Target, an HD/PDEase domain-containing protein from a Bacillota bacterium: MSRTSALQLVRELYGTQRREGLEKYSAQHPLDVVQYCFLHLEPDNLRVMRMLNVALLHDVVEDYLQEGYTLEKVQAVVGLRPQEAMLLNLLTRKKDQEEGYLPGIFAVEEAARIKLADRIANCRDLLAWVRQAQGFPEKARHIYEKYRRENELIFDLVQEHYSEQMVDPSHPICQQIQLLKEDTAELERLYAQYVGV

Starting design, a 78-residue minibinder: RRRDDDDEDEALLELSNRFVRLLFKYLRRIVRRFSGSSGDDDDADDEEYAELIDELFDLFDEYDDALRRAERRDRRRD

The two are predicted to dock like this:
């Protein structure tokens, strides 16, 4: 069986589904995550490909486990390098490890950058949903409340692990945190506007 | 010999930069369609969209293949 690239697998699995509340295909989310991973150029090609593969595939195990896409299946189909599989494993939520999920991710810089990119993409999708609806639908409110809590923890973890890198405004994590803080603040403003608290 | 490796590594970085820039072009076109009304010139947009996606796939595959070749090169020399 020939190898399937990460991008090909994403298209095969996500390509016909639409994201809830948006005129956007589900395959677009993995590409959005890649966009926010690479806010400036990376000189290390192995890091670039590692982050591309993992960002593209970060939800595949969670979303397609019932269709047989375990971590091992994804690794075999795509030909993931061991470090790529390790990062993908960190980014995959597990029911019995919820408290350690974000701390485990943010202990590894590349996983942290991918998670920040994922959260930025999801916050922007939520913003688009709220703006298009001109309101805060009930499901969007629940998602906002989750992100408000988790983003606070994310900001704390970034300060704990990456404060030295944050002194450089061109560092990818610094740029990602700036975007996420702006989006979090805008969500809070819209929440106050439409929900009233 | 080392210069050949450096040239190949530079070409690899260039491929990754091209991929990221093409991705930004693709995503900006999607955002425009998402933010604007649907229906206006949809068939022309769909064809251009399909071409961008095909180009993204080709470039990703080219970069992935080139990087795997460089990895095999490096293992042979070690």
């Amino acid at each position: 069986m020939s190898r399937t690239s990460a991008l090909q697998l994403v298209r095969e699995l996500y390509g016909t589904q639409r994201r809830e509340g948006l005129e956007k295909y589900s395959a677009q989310h993995p590409l959005d995550v890649v966009q926010y991973c690479f806010l400036h150029l990376e000189p290390d090609n192995l890091r670039v490909m590692r982050m591309l593969n993992v960002a593209l595939l970060h939800d595949v195990v969670e979303d397609y486990l019932q269709e047989g896409y375990t971590l091992e299946k994804v690794q075999a189909v795509v030909g993931l390098r061991p470090q790529e599989a390790m990062l993908l494993n960190l980014l995959t939520r597990k029911k019995d490890q919820e408290e350690g999920y974000l701390p485990g991710i943010f202990a590894v810089e590349e996983a942290a950058r991918i998670k920040l990119a994922d959260r930025i993409a999801n916050c922007r999708d939520l913003l688009a949903w709220v703006r298009q609806a001109q309101g805060f639908p009930e499901k969007a409110r629940h998602i906002y409340e989750k992100y408000r809590r988790e983003n606070e923890l994310i900001f704390d973890l970034v300060q704990e692990h990456y404060s030295e890198q944050m002194v450089d405004p061109s560092h990818p994590i610094c740029q990602q945190i700036q975007l996420l803080k702006e989006d979090t603040a805008e969500l809070e403003r819209l929440y106050a506007q439409y929900v009233g608290v | 010999r080392r210069r050949d490796d450096d040239d190949e590594d530079e070409a690899l970085l260039e491929l990754s930069n091209r991929f990221v820039r093409l991705l930004f072009k693709y995503l900006r076109r999607i955002v425009r369609r998402f933010s604007g009304s649907s229906g206006d010139d949809d068939d022309a947009d769909d064809e251009e969209y399909a071409e961008l996606i095909d180009e993204l796939f080709d470039l990703f595959d080219e970069y992935d293949d080139a990087l795997r070749r460089a990895e095999r090169r490096d293992r042979r020399r070690d």

The binder lays two helices across a mostly helical site. Its first helix covers target L31, V34 and Q35. Its second meets a nonpolar patch formed by target L7, M49 and L52, with target R3, R11 and R81 around the edge. All structures and changes in binding here are predicted, not measured. Each round edits the incumbent, the best design so far.

## Round 1: position 60

Q: Is the binder improved by F to L at position 60?

A: It appears not; predicted binding worsens. The ring of F60 rests against target S5, L7, M49, L52 and L56. With leucine, the complex cannot be modelled confidently, perhaps because the smaller side chain underfills this pocket. F60 stays.

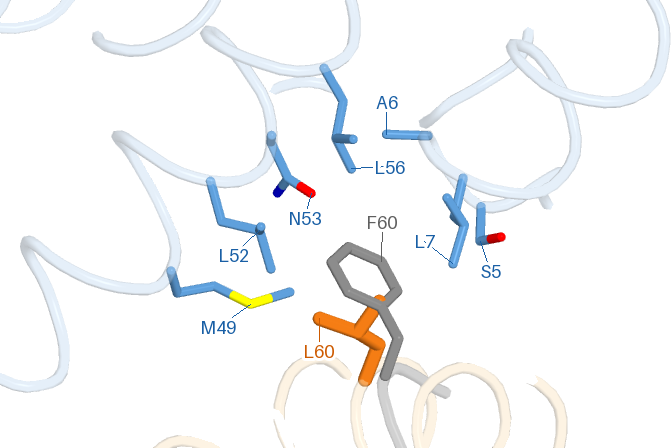
F to L at position 60, with the old side chain gray, the new one orange, and target residues including L7, M49 and L52 blue. Only one of the repeated predictions is pictured each time, with dashes for its possible hydrogen bonds; the description keeps to bonds found in a majority of the models.

## Round 2: position 9

Q: Does D to Q at position 9 tend to improve or spoil binding?

A: It tends to improve predicted binding. D9, in the first helix, only grazes target N45, whereas Q9 hydrogen-bonds to it, including through the backbone. The longer, neutral amide probably suits this asparagine better. Although binder F60 loses touch with target M49, Q9 joins the incumbent.

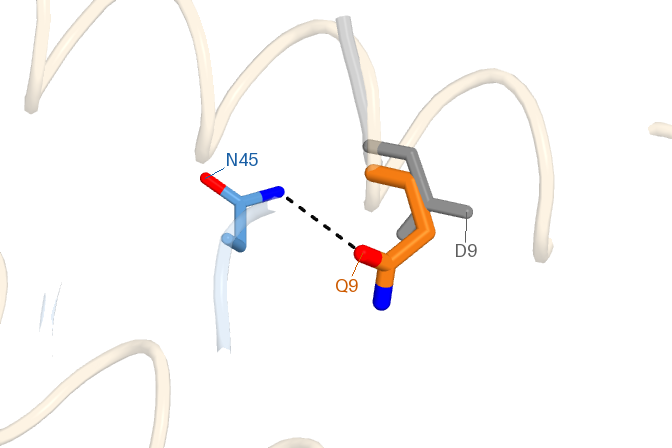
D to Q at position 9, with target N45.

## Round 3: position 60

Q: Can the variant with F to Y at position 60 out-bind the incumbent?

A: No, it is predicted to fall short. Tyrosine hydrogen-bonds to target N53 and touches M49, but gives up target A6 and L56. Elsewhere, binder D64 gains a salt bridge to target R81, while binder Q9 and L13 lose backbone hydrogen bonds to target N45. The gains apparently do not cover the losses, and F60 stays.

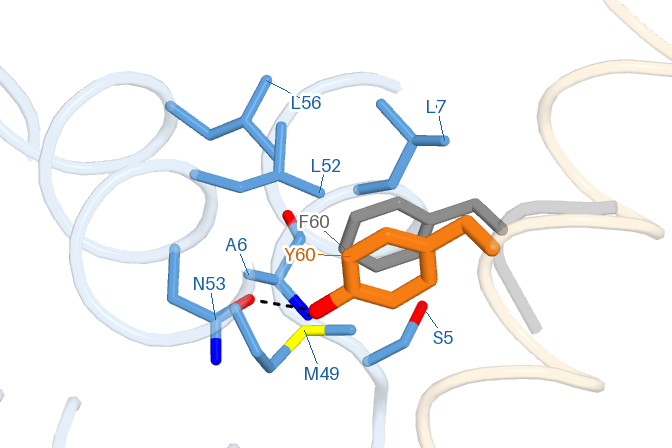
F to Y at position 60, with target A6, M49, N53 and L56.

## Round 4: position 67

Q: Is L to Y at position 67 likely to harm binding?

A: Yes, it is predicted to be very harmful. L67, in the second helix, nestles against target N45, L46 and M49. Tyrosine leaves no reliable model of the complex; its rigid ring may be too bulky here. L67 stays.

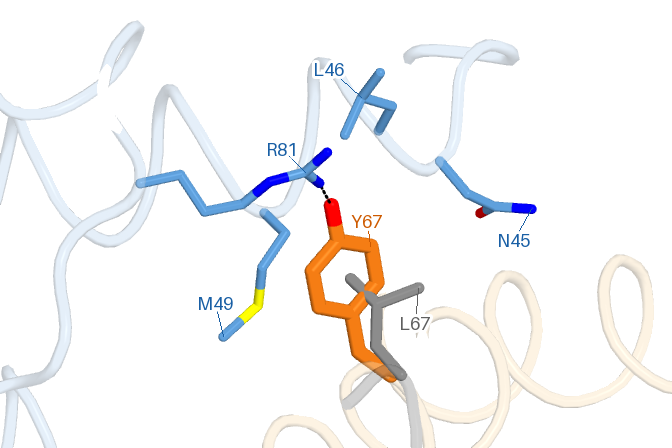
L to Y at position 67, with target N45, L46 and M49.

## Round 5: position 56

Q: Is the binder improved by L to D at position 56?

A: It appears not; predicted binding worsens sharply, and the binder's placement becomes uncertain. Binder L56 only brushes target L7, so lost contact explains little. Aspartate may put a charge in nonpolar surroundings or weaken the second helix. Leucine stays.

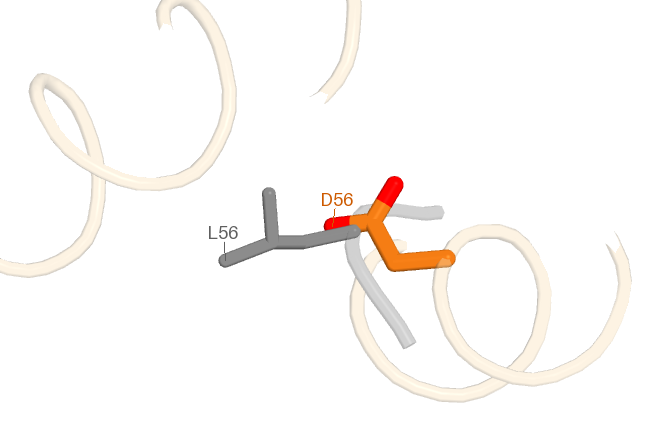
L to D at position 56, with no target residue close enough to draw.

## Round 6: position 71

Q: Does E to A at position 71 tend to improve or spoil binding?

A: It tends to spoil predicted binding badly. E71, late in the second helix, leans on target L46 and forms a salt bridge with R81. Alanine has neither the reach nor the charge, and no dependable complex emerges. E71 stays, as a likely anchor.

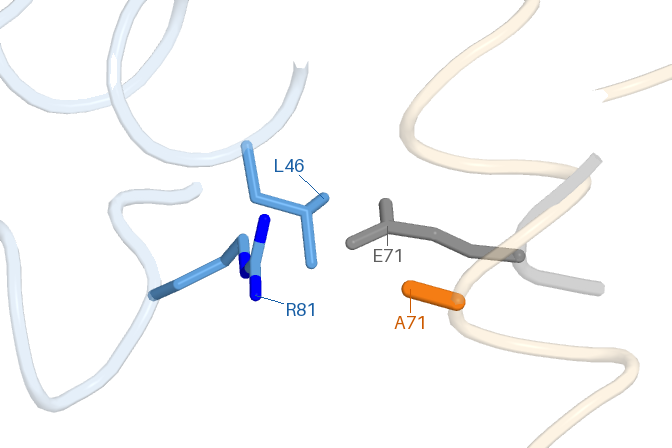
E to A at position 71, with target L46 and R81.

## Round 7: position 57

Q: Can the variant with F to I at position 57 out-bind the incumbent?

A: Yes, by a wide predicted margin. Both side chains touch target L7, Q8 and R11, so the new contacts lie elsewhere. Binder F34 reaches target Y25, binder D45 makes a backbone hydrogen bond to it, and binder D42 forms a salt bridge with target R18. Removing the ring may let the binder settle against these loop residues. I57 joins the incumbent.

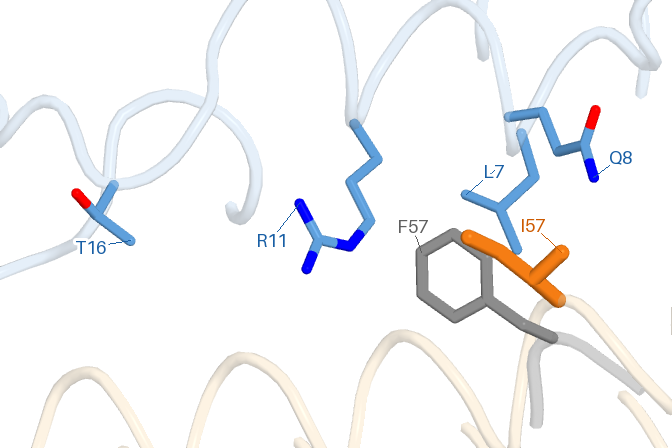
F to I at position 57, with target L7, Q8 and R11.

## Round 8: position 12

Q: Is L to I at position 12 likely to harm binding?

A: No, it is predicted to be neutral. The two similarly sized side chains both lie against target N45. Binder Y63 loses its packing and a hydrogen bond with that residue, at no evident cost. L12 stays.

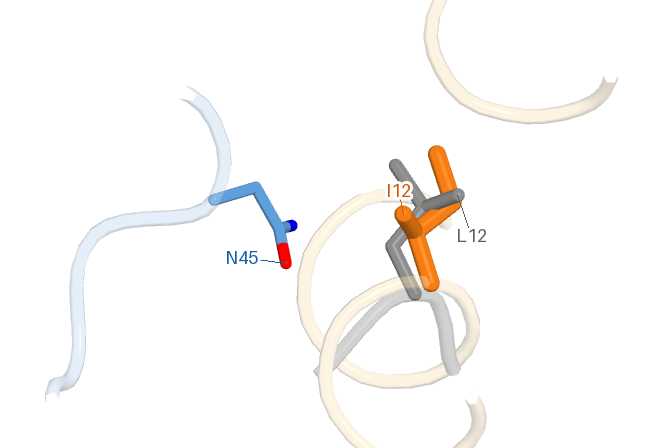
L to I at position 12, with target N45.

## Round 9: position 20

Q: Is the binder improved by V to L at position 20?

A: It appears so; predicted binding strengthens. V20, in the first helix, makes no lasting contact with the target. Leucine extends farther and meets target F38, probably burying more nonpolar surface. L20 joins the incumbent.

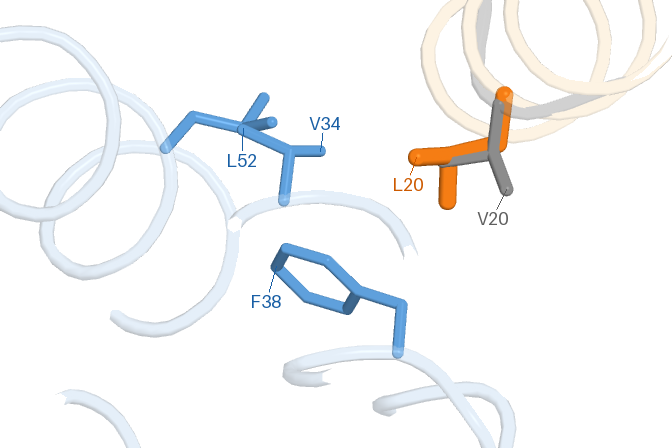
V to L at position 20, with target V34, F38 and L52.

## Round 10: position 60

Q: With I57 and L20 in place, does F to Y at position 60 improve or spoil binding?

A: It seems to do neither in the prediction. Tyrosine again hydrogen-bonds to target N53 and loses A6, but now keeps target L56. Binder I30 slips off target Q28. The hydroxyl's effect seems to depend on the surrounding design, though it helps in neither setting. F60 stays.

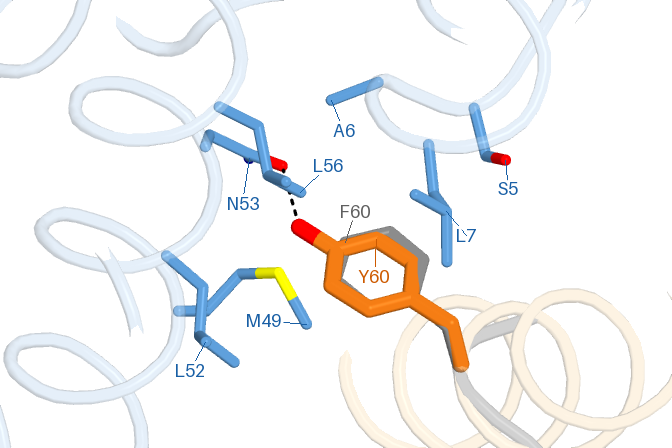
F to Y at position 60, with target A6, N53 and L56.

## Round 11: position 26

Q: Can the variant with Y to M at position 26 out-bind the incumbent?

A: No, the prediction is a tie. Y26 has no consistent target contact in the incumbent. Flexible methionine reaches target L31, but binder I30 leaves target Q28, and the two changes may cancel. Y26 stays.

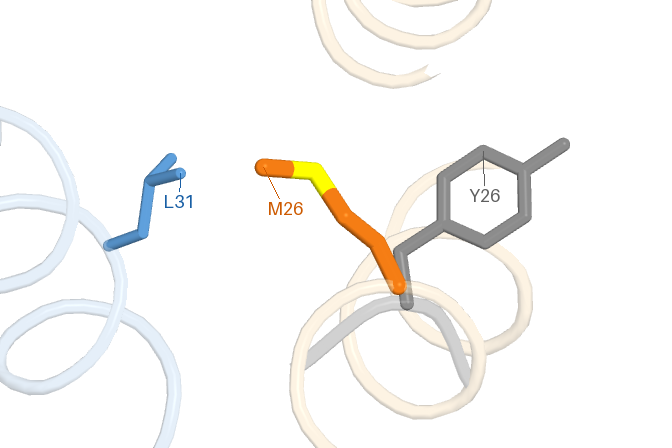
Y to M at position 26, with target L31.

## Round 12: position 56

Q: Is L to F at position 56 likely to harm binding?

A: Yes, it is predicted to be harmful. Where leucine skims target L7, phenylalanine presses on L7 and L31. However, binder F19 loses target L7 and binder F34 loses target E23, suggesting that the ring crowds its neighbours. Leucine stays.

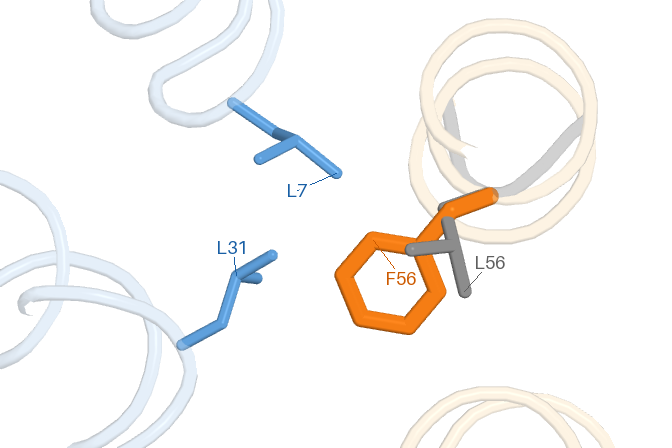
L to F at position 56, with target L7 and L31.

## Round 13: position 24

Q: Is the binder improved by F to I at position 24?

A: It appears not; predicted binding hardly changes. Either side chain rests on target Q35, so this first-helix contact does not seem to need a ring. F24 stays.

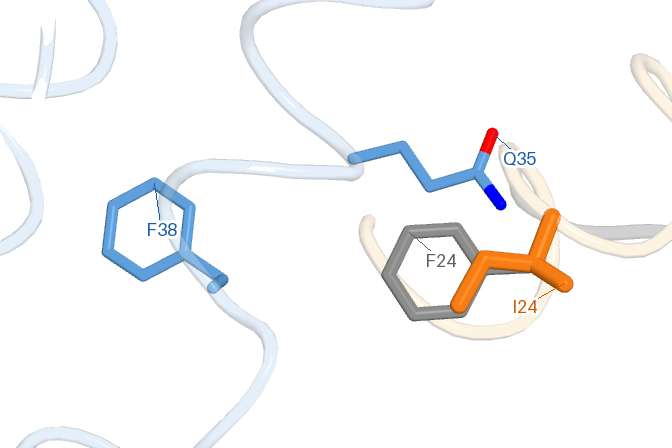
F to I at position 24, with target Q35 and F38.

## Round 14: position 19

Q: Does F to I at position 19 tend to improve or spoil binding?

A: It tends to spoil predicted binding. F19 spans target L7 and L52, while isoleucine, probably too short, holds neither. Binder I30 also loses target Q28. New packing by binder L56 on target L7 and binder D42 on target R18 apparently cannot compensate. F19 stays.

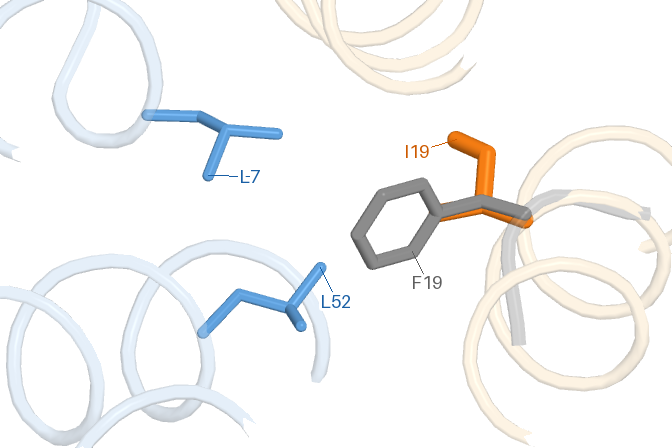
F to I at position 19, with target L7 and L52.

## Round 15: position 57

Q: Can the variant with I to Q at position 57 out-bind the incumbent?

A: No, it is predicted to tie. Glutamine keeps target L7 and Q8, trading R11 for hydrogen bonds to target S5 and the Q8 backbone. Binder L27 gains target Q28, while binder F19 loses target L7. A polar side chain seems to serve equally well here, and I57 stays.

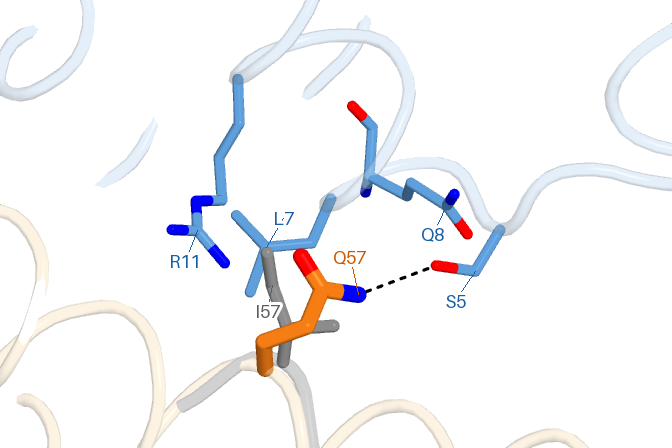
I to Q at position 57, with target S5, L7, Q8 and R11.

## Round 16: position 68

Q: Is R to L at position 68 likely to harm binding?

A: No, it is expected to be neutral. R68 hydrogen-bonds to the backbone of target V78 and G79, but sits near the like charges of target R3 and R81. Leucine scarcely meets those arginines, and binder D65 loses its salt bridge to R3. Relief from repulsion may balance the lost bonds. R68 stays.

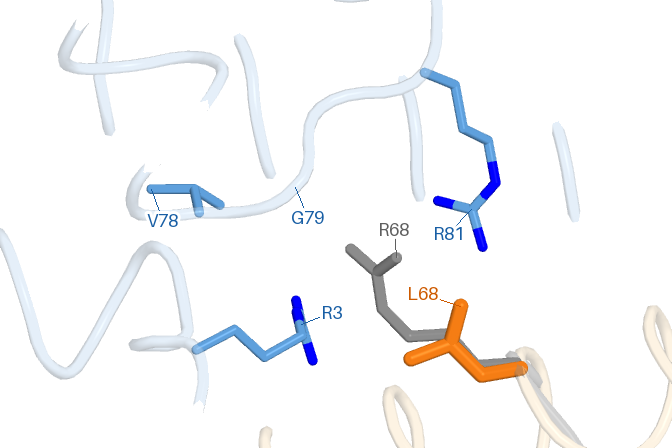
R to L at position 68, with target R3, V78, G79 and R81.

## Round 17: position 46

Q: Is the binder improved by D to N at position 46?

A: It appears not; predicted binding stays level. D46, early in the second helix, touches target T16, hydrogen-bonds to Y25 and forms a salt bridge with R18. Asparagine keeps all three partners, holding R18 by a hydrogen bond instead, so the charge seems dispensable. D46 stays.

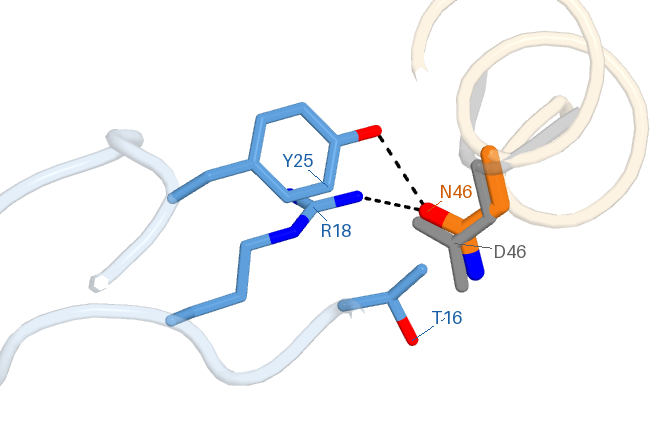
D to N at position 46, with target T16, R18 and Y25.

## Round 18: position 57

Q: Does I to K at position 57 tend to improve or spoil binding?

A: It seems to do neither in the prediction. Lysine still packs against target L7 and Q8 but leaves the like-charged R11, while binder L27 gains target Q28. Since I, Q and K perform alike, the gain in round 7 probably owes more to removing phenylalanine than to adding isoleucine. I57 stays.

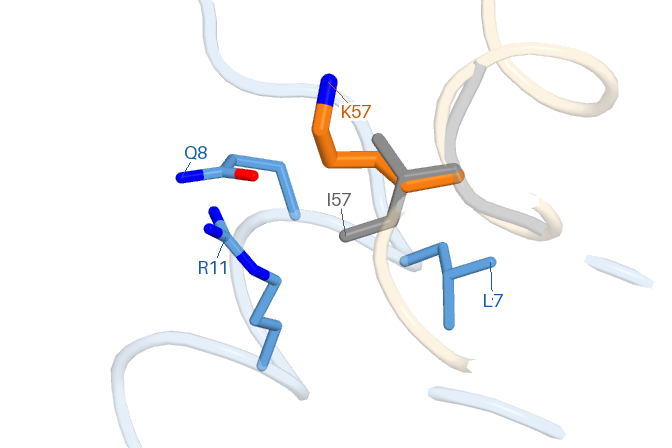
I to K at position 57, with target L7, Q8 and R11.

## The final incumbent

The best design carries D to Q at position 9, V to L at position 20 and F to I at position 57. Its interface is modelled confidently, and it is predicted to bind far better than the start.

Final design: RRRDDDDEQEALLELSNRFLRLLFKYLRRIVRRFSGSSGDDDDADDEEYAELIDELIDLFDEYDDALRRAERRDRRRD

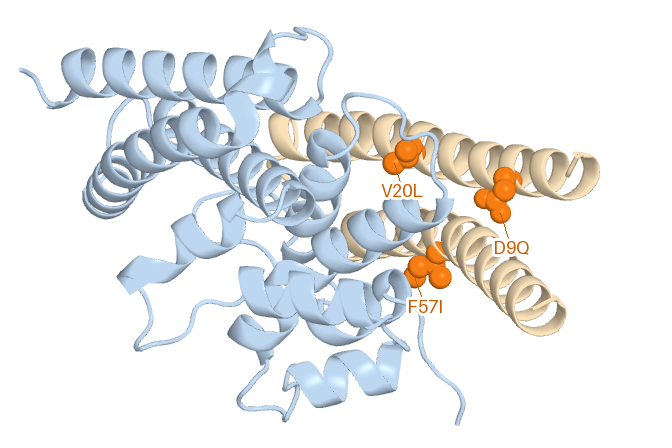
The final complex, with the target pale blue, the binder pale orange and the side chains that differ from the start as orange spheres.

## What this target wants

The predictions favor a closely fitted nonpolar core: phenylalanine at binder positions 19 and 60 against target L7 and L52, leucine at 67 against target L46 and M49, leucine at 20 reaching target F38, and leucine at 56 near target L7.

Around that core, they favor glutamine at binder position 9 for target N45 and glutamate at 71 for target R81. Position 57 does best with a non-aromatic side chain, and the final design also holds target R18 and Y25 through binder F34, D42, D45 and D46. Binder positions 12, 24, 26, 46 and 68 each tolerate the one alternative tried.

They argue against shrinking binder F19, F60 or E71, putting aspartate at 56, and placing the tested rings at 56, 57 or 67. An added contact seems to help only when the rest of the interface can accommodate it.